# Mutating a helical minibinder against a sigma-70 region 2 domain protein

The site poses a problem of mixed chemistry: a binder must cover nonpolar helical surface while accommodating the charged side chains and polar loops around it. The target is an RNA polymerase sigma-70 region 2 domain-containing protein from a Crocinitomicaceae bacterium. All structures are predicted, and the binding outcomes are computed from their interfaces rather than measured.

Target sequence: MTTTVPHQLIQRCLKSERKAQRELYDLTLPYVRAIVQRQVYHSREWNDVLQEIYLRIFRSLASFDSEKGTFLNWSSRIAINTAITYGVKAASNETKALDVESHELAAEPLAINDLTVQELLKEMSKMPNDFYRVFMLVAIEGYTHIEVADLLEISGDLSRQRLSRAKSWIQKHLLTVELDEQNIRQKLNA

Starting binder, 66 residues: MRILRQLRRKIRKYRRKLRRVKRELRRNAGSEFEFELEQEKSEITFILYRLYPALKIIRAVFDDDS

Folding the sequences together gives this model.
């Protein structure tokens, strides 16, 4: 699944055409939304992170180089880096303002979700955040350990260690769910 | 896996819907229906971009043994 961002659209955005900026936003929004939702745990932060991402995309637009990669790859890196940096900052400024009505708003994102995907992501959210971040960056977003080390300001060895621990954590916790799948598979194959 | 089978089925379903919506957008370019079709395309794309990472998670856990 690949969407191509027209070069002329980018050029019009560089000239600050508001219509072009809106077109670029609409074209990229489904990809950026998905990144935010898998990288930012608290849904109440999603809009703030999304706005910060687009501020940085438009501010950095002149530095995009089509010979180094696609626009979606370039903008995805900005989105991921922004979401990770935001998550670190939010964790240090954590506030426990709980609102009983907020569970109704969380149900809206779940209503458009696949329950199978929700179960997987819910189980993964239980792992320590440092392990989750390295796993998502390397295994899902395709970052090298050198890139992770630079982004998170950790050593490459620590990045490799956290990935290994994240995989072990997931294997341990997914074994409970997979026992039902193995029993079904054995029954069908017997 | 049941989860894997369900993910693949849903990915195929939404890819089919995306192709239909893209075709309708070409046929209805500049019409009053364009805004609604663009919104539908955006939502299907968002759903697919959530389903593919779930598949990658399963593969990352089980494919690194070789």

The binder's second helix supplies most of the starting interface, and its first helix reaches the target loop around Thr116. Mutations always refer to the binder, and each round builds on the running best.

Round 1. Relative to the starting design, Gln6Arg + Arg50Met makes a better predicted binder. Arg6 keeps the hydrogen bond to target Thr116 and adds salt bridges to Glu119 and Glu181. On the second helix, Arg50 only grazes the target, whereas Met50 rests against Ala34 and Arg38. Charge pairing and the removal of a cation beside target Arg38 could each help. Both mutations are carried forward.

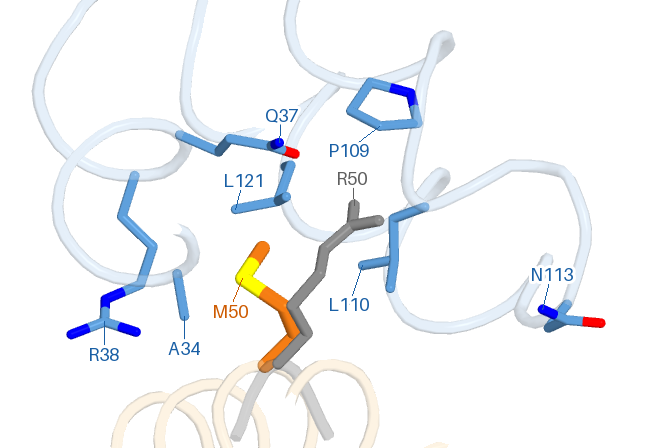
Arg50Met near target Ala34, Gln37 and Arg38, with the old side chain gray, the new one orange and target residues blue. Here and below, any dashes link polar atoms that lie close in one sampled model; the text counts only contacts that most of the models share.

Round 2. Arg2Lys + Glu43Arg + Phe62Asn is predicted to bind far more weakly than the running best. The variant has no reliable docked structure, so only the old contacts offer clues. Arg2 pairs with target Glu181, Glu43 pairs with Arg33, and Phe62 lies against Gln171 and Leu174. Reversing the charge facing Arg33 and losing the aromatic ring are both plausible costs.

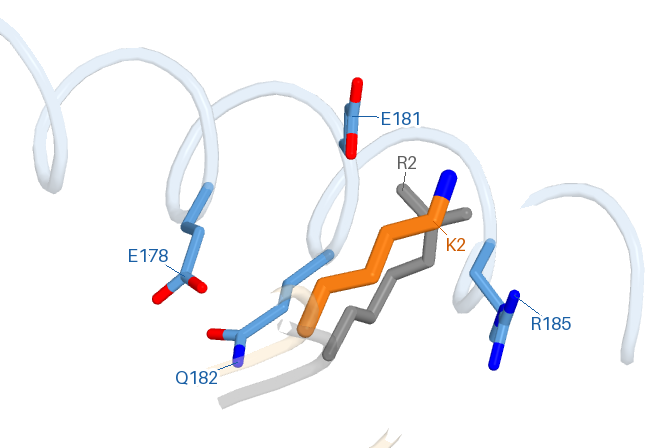
Arg2Lys near target Glu178, Glu181 and Arg185.

Round 3. The Leu48Val + Lys56Tyr variant is modelled as a much worse binder than the running best. Its placement is uncertain. Leu48 has no lasting contact, but Lys56 lies along target Ile140 and hydrogen-bonds to its backbone. A rigid tyrosine may be unable to reproduce that arrangement.

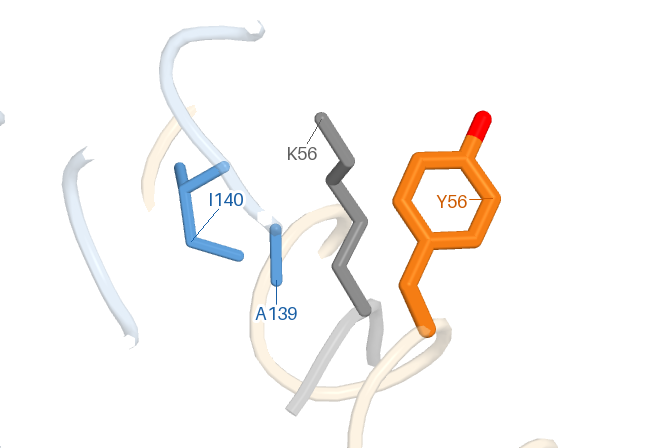
Lys56Tyr beside target Ala139 and Ile140.

Round 4. In predicted binding, Tyr49Phe + Tyr52Phe is a large step backward. No dependable complex emerges. Tyr49 hydrogen-bonds to target Thr3 and covers Pro30 and Tyr31, while Tyr52 just brushes the target's Met1. Each mutation removes a hydroxyl, and the loss of polarity at position 49 is the likelier cause.

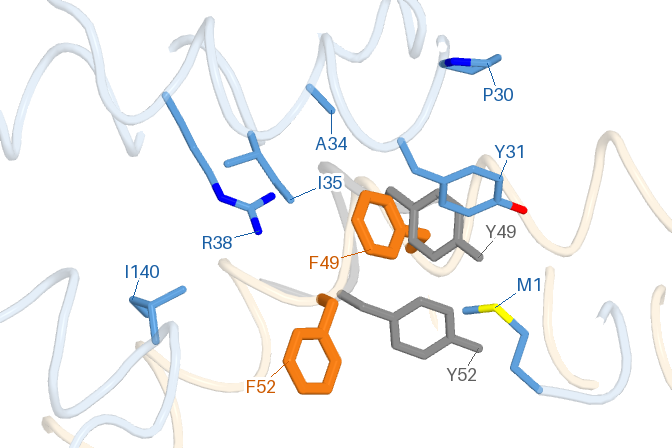
Tyr49Phe + Tyr52Phe near target Met1, Pro30, Tyr31 and Arg38.

Round 5. Relative to the running best, Thr45Asn + Met50Leu makes a poorer predicted binder. The model cannot place it with confidence. Thr45 sits against target Pro30, and Met50 against Ala34 and Arg38. Asparagine lacks threonine's methyl group, and branched leucine is less adaptable than methionine, so either may fit less well.

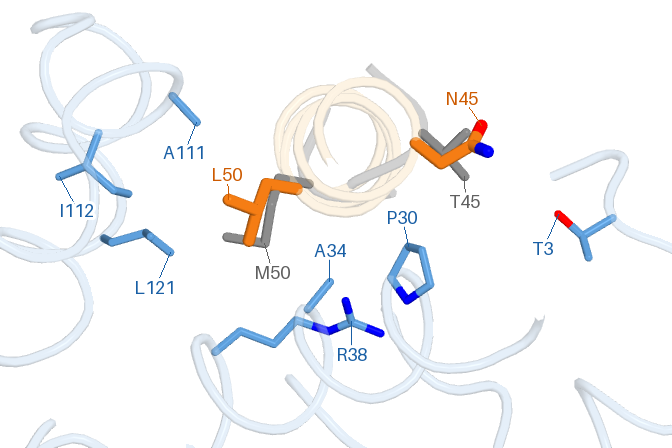
Thr45Asn + Met50Leu near target Pro30, Ala34 and Arg38.

Round 6. Tyr49Lys + Phe62Tyr comes out far weaker than the running best in the prediction. Its binding mode is unresolved. Lysine replaces the ring over target Pro30 and Tyr31 and brings positive charge to a helix bearing Arg33 and Arg38. Tyr62 adds a hydroxyl where phenylalanine meets target Gln171 and Leu174. Either could be responsible.

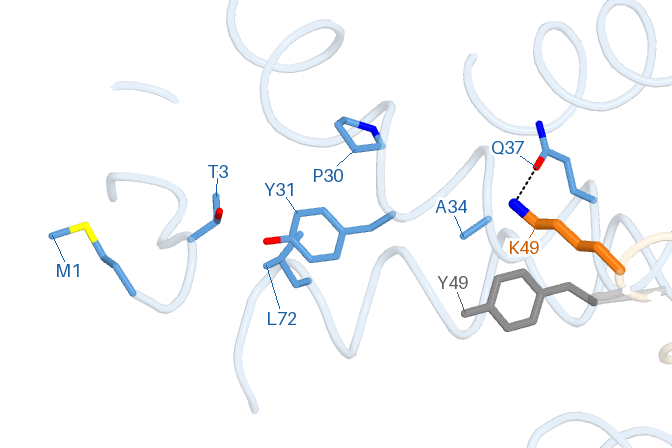
Tyr49Lys near target Thr3, Pro30 and Tyr31.

Round 7. The Leu48Phe + Phe62Ile variant is expected to be a much worse binder than the running best. It finds no convincing position on the target. Leu48 makes no regular contact, which points tentatively to position 62, where isoleucine stays nonpolar but lacks the flat ring that meets target Gln171 and Leu174.

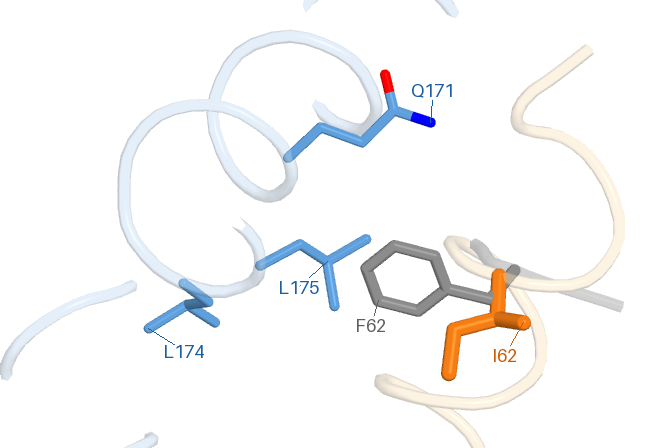
Phe62Ile near target Gln171, Leu174 and Leu175.

Round 8. For computed binding, Leu7Asn + Phe46Asp is a major setback. The docking is again unreliable. Leu7 touches target Thr116, and Phe46 spans Pro30, Arg33, Ala34 and Gln37. Small polar replacements probably leave these surfaces uncovered, and aspartate is costly to bury.

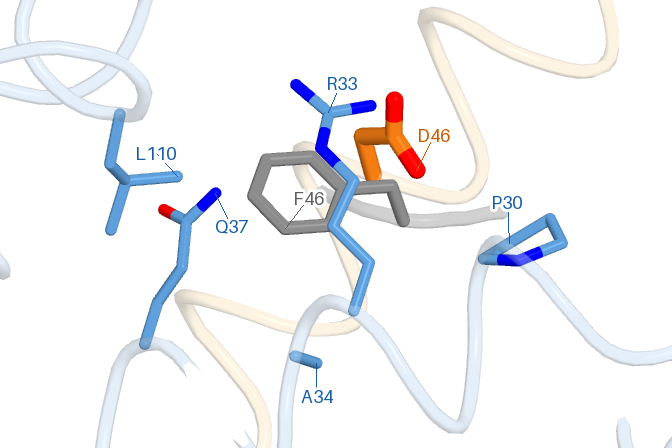
Phe46Asp near target Pro30, Arg33, Ala34 and Gln37, with the variant laid onto the earlier design's pose.

Round 9. Relative to the running best, Leu7Tyr + Lys13Glu + Pro53Ala makes a far better predicted binder. Where Leu7 touches target Thr116, Tyr7 reaches Leu120 and hydrogen-bonds to the backbone of Leu115. Ala53 keeps proline's contact with target Arg38 and probably makes the second helix more regular. Position 13 stays off the interface. The first helix exchanges some loop contacts, and Arg6 loses its bond to target Thr116. No mutation can be credited alone, and all three are carried forward.

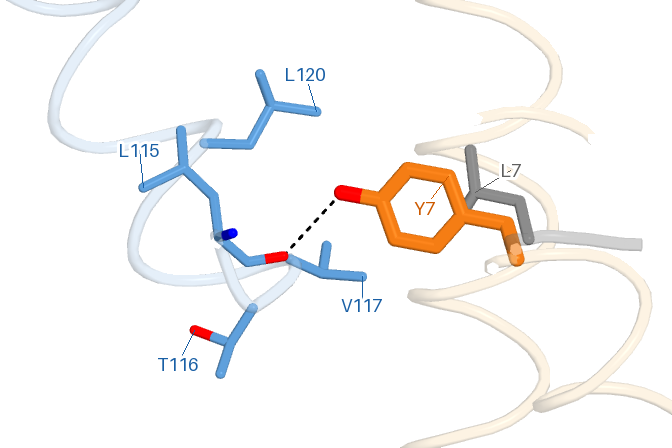
Leu7Tyr near target Leu115, Thr116, Val117 and Leu120.

Round 10. Leu4Met + Phe35Pro + Tyr49Gln + Tyr52Glu is predicted to bind more strongly than the running best. Gln49 gives up tyrosine's hydrogen bonds to target Thr3 and settles against Tyr31 and Ala34, while binder Thr45 gains contact with Tyr31. Glu52 no longer touches the target's Met1, and positions 4 and 35 remain outside the interface. The Thr3 bonds thus appear dispensable, and a slimmer, neutral polar residue may suit position 49. All four mutations are carried forward.

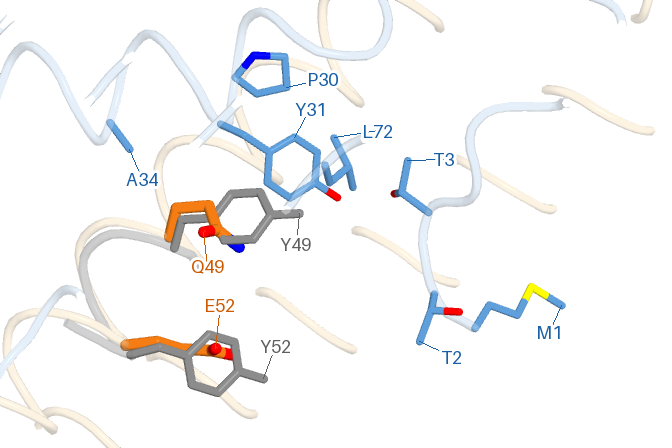
Tyr49Gln + Tyr52Glu near target Met1, Thr3, Tyr31 and Ala34.

Round 11. The Arg6Phe + Gln49Phe variant is modelled as a much worse binder than the running best. Phe6 leans on target Asp114, which Arg6 only skims. Phe49 meets the target's Met1, Pro30 and Tyr31 but leaves Ala34, and binder Thr45 loses Tyr31. The new contacts may be poor trades, since one sets a nonpolar ring against a carboxylate and the other seems to displace a neighbor.

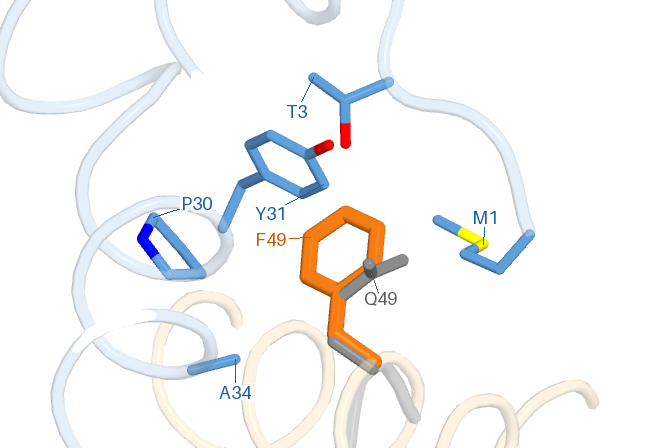
Gln49Phe near target Met1, Pro30, Tyr31 and Ala34.

Round 12. In predicted binding, Arg6Thr + Tyr7Leu + Val61Ile + Phe62Gly is a long step backward. The complex is poorly defined. Leucine cannot form Tyr7's hydrogen bond to target Leu115, and glycine removes the ring beside Gln171 and Thr176. Isoleucine may also crowd Val61's place among target Phe135, Ile170 and Gln171. Arg6 has little contact to lose.

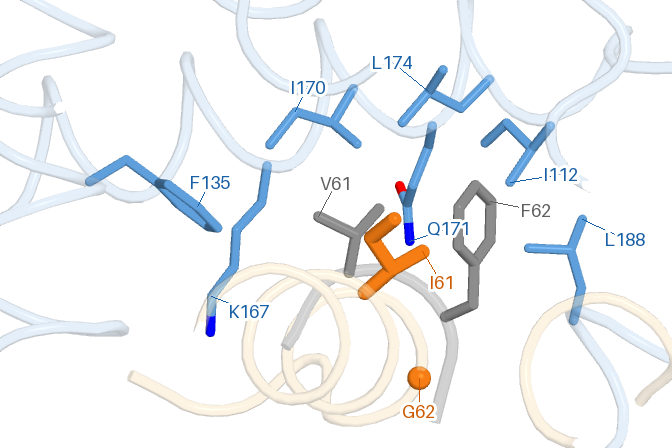
Val61Ile + Phe62Gly near target Phe135, Ile170, Gln171 and Leu174.

Round 13. Relative to the running best, Met1Leu + Thr45Gln + Lys56Ala makes a far poorer predicted binder. Leu1 loses methionine's contacts with target Thr176 and Glu178. Gln45 keeps Pro30 but not Tyr31, and Ala56 scarcely reaches Ile140, with no backbone hydrogen bond. These losses at separate parts of the site may add up.

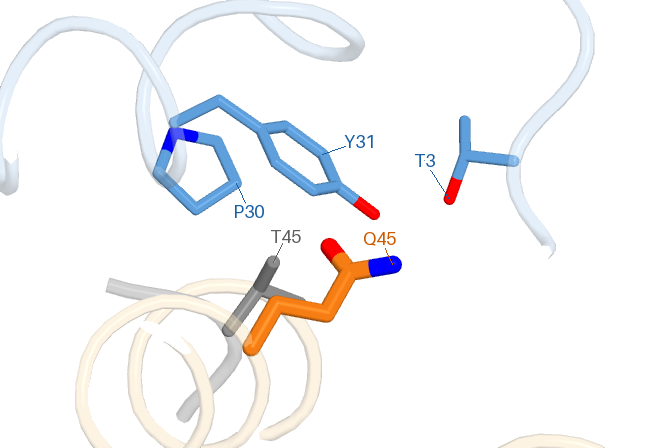
Thr45Gln near target Thr3, Pro30 and Tyr31.

Round 14. Met1Ala + Ile3Met + Lys22Ala + Asp64Gly is computed to bind more weakly than the running best. Ala1 leaves the target, Met3 loses isoleucine's hold on target Ile112 and Asn113, and binder Arg2 also leaves Asn113. Gly64 cannot form the salt bridge to target Lys167, while position 22 makes no contact. The interface appears to loosen at both ends of the binder chain.

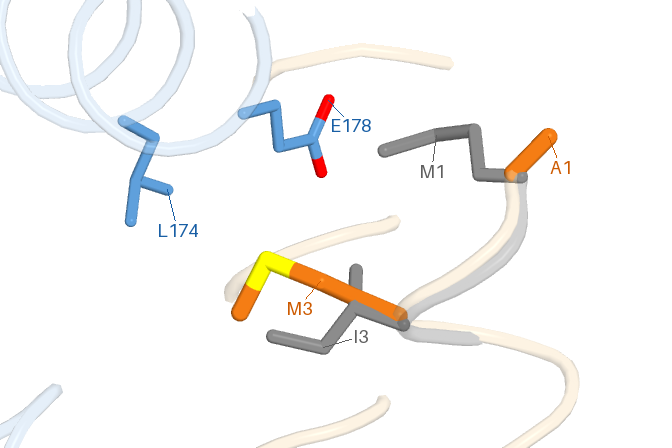
Met1Ala + Ile3Met near target Leu174 and Glu178, with the old binder laid onto the new pose.

Round 15. The Met1Ala + Arg2Lys + Arg5Gln + Asp65Phe variant is expected to be a much worse binder than the running best. Ala1 only grazes target Glu178, and Lys2 loses arginine's contact with Asn113. Positions 5 and 65 touch nothing consistently. Unchanged Ile3 also loses target Ile112, and Tyr7 loses its hydrogen bond, suggesting that the binder's first residues help seat the first helix.

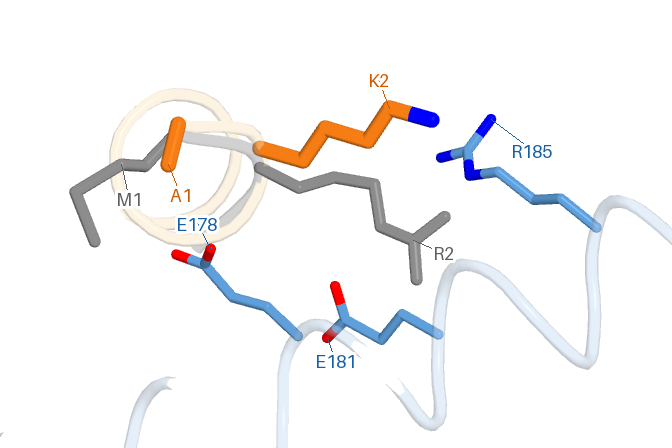
Met1Ala + Arg2Lys near target Glu178, Glu181 and Arg185, with the old binder laid onto the new pose.

Round 16. For modelled binding, Met1Arg + Glu43Arg + Ala53Leu is a severe setback. No trustworthy arrangement is found. Arg43 again puts like charge opposite target Arg33, and leucine may be too bulky where Ala53 meets Arg38. The methionine against target Thr176 and Glu178 is also replaced, so the cause remains open.

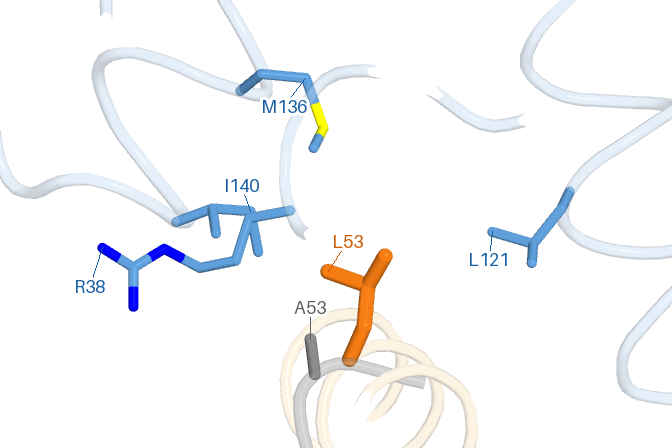
Ala53Leu near target Arg38, Leu121, Met136 and Ile140.

Round 17. Relative to the running best, Arg20Ala + Thr45Gln + Gln49Glu + Asp64Pro makes a poorer predicted binder. Gln45 gains a hydrogen bond to target Thr3 but again loses Tyr31, and Pro64 gives up the Lys167 salt bridge. Glu49 keeps glutamine's contacts, and position 20 has none, so the contacts reveal little about these two mutations.

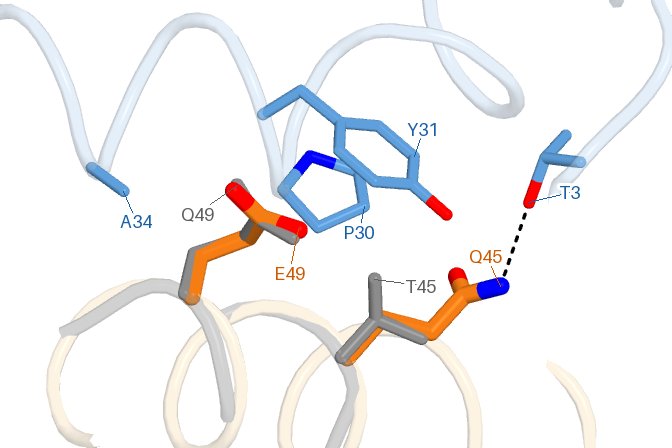
Thr45Gln + Gln49Glu near target Thr3, Pro30, Tyr31 and Ala34.

The best design overall is that of round 10, combining the mutations of rounds 1, 9 and 10. Its interface is confidently modelled, and it is predicted to bind far better than the start.

Final binder: MRIMRRYRRKIREYRRKLRRVKRELRRNAGSEFEPELEQEKSEITFILQMLEAALKIIRAVFDDDS

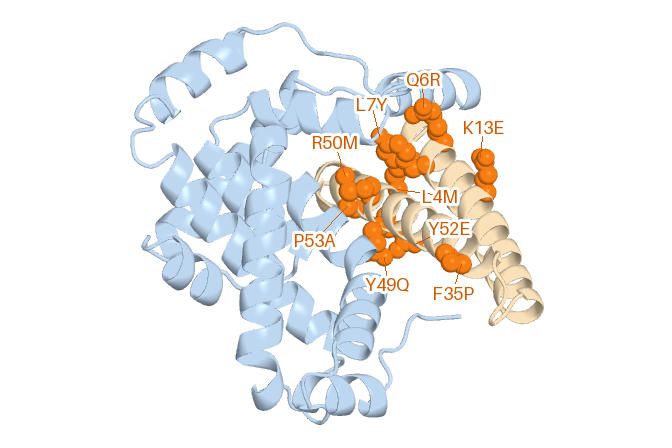
The final complex, with the target pale blue, the binder pale orange and side chains that differ from the start as orange spheres.

What the predictions favor is inferred from grouped mutations, so preferences at single positions are provisional. The second helix carries a largely nonpolar interface. Phe46 covers target Pro30 and Ala34, while Met50, Leu51 and Ala54 meet Val117. Ile57, Ala60 and Val61 gather around target Phe135, and Phe62 lies beside Gln171. Compact residues suit positions 45 (threonine) and 53 (alanine), and neutral, polar glutamine suits 49.

Around this core, the models favor acids at 43 and 64, facing target Arg33 and Lys167, and lysine at 56 for the Ile140 backbone. On the first helix they favor Tyr7, which offers both a ring and a hydrogen bond, preceded by Met1, Arg2 and Ile3 at the chain's start. They argue against positive charge at 43, phenylalanine or lysine at 49, bulk at 53, and replacing Phe46, Lys56 or Phe62.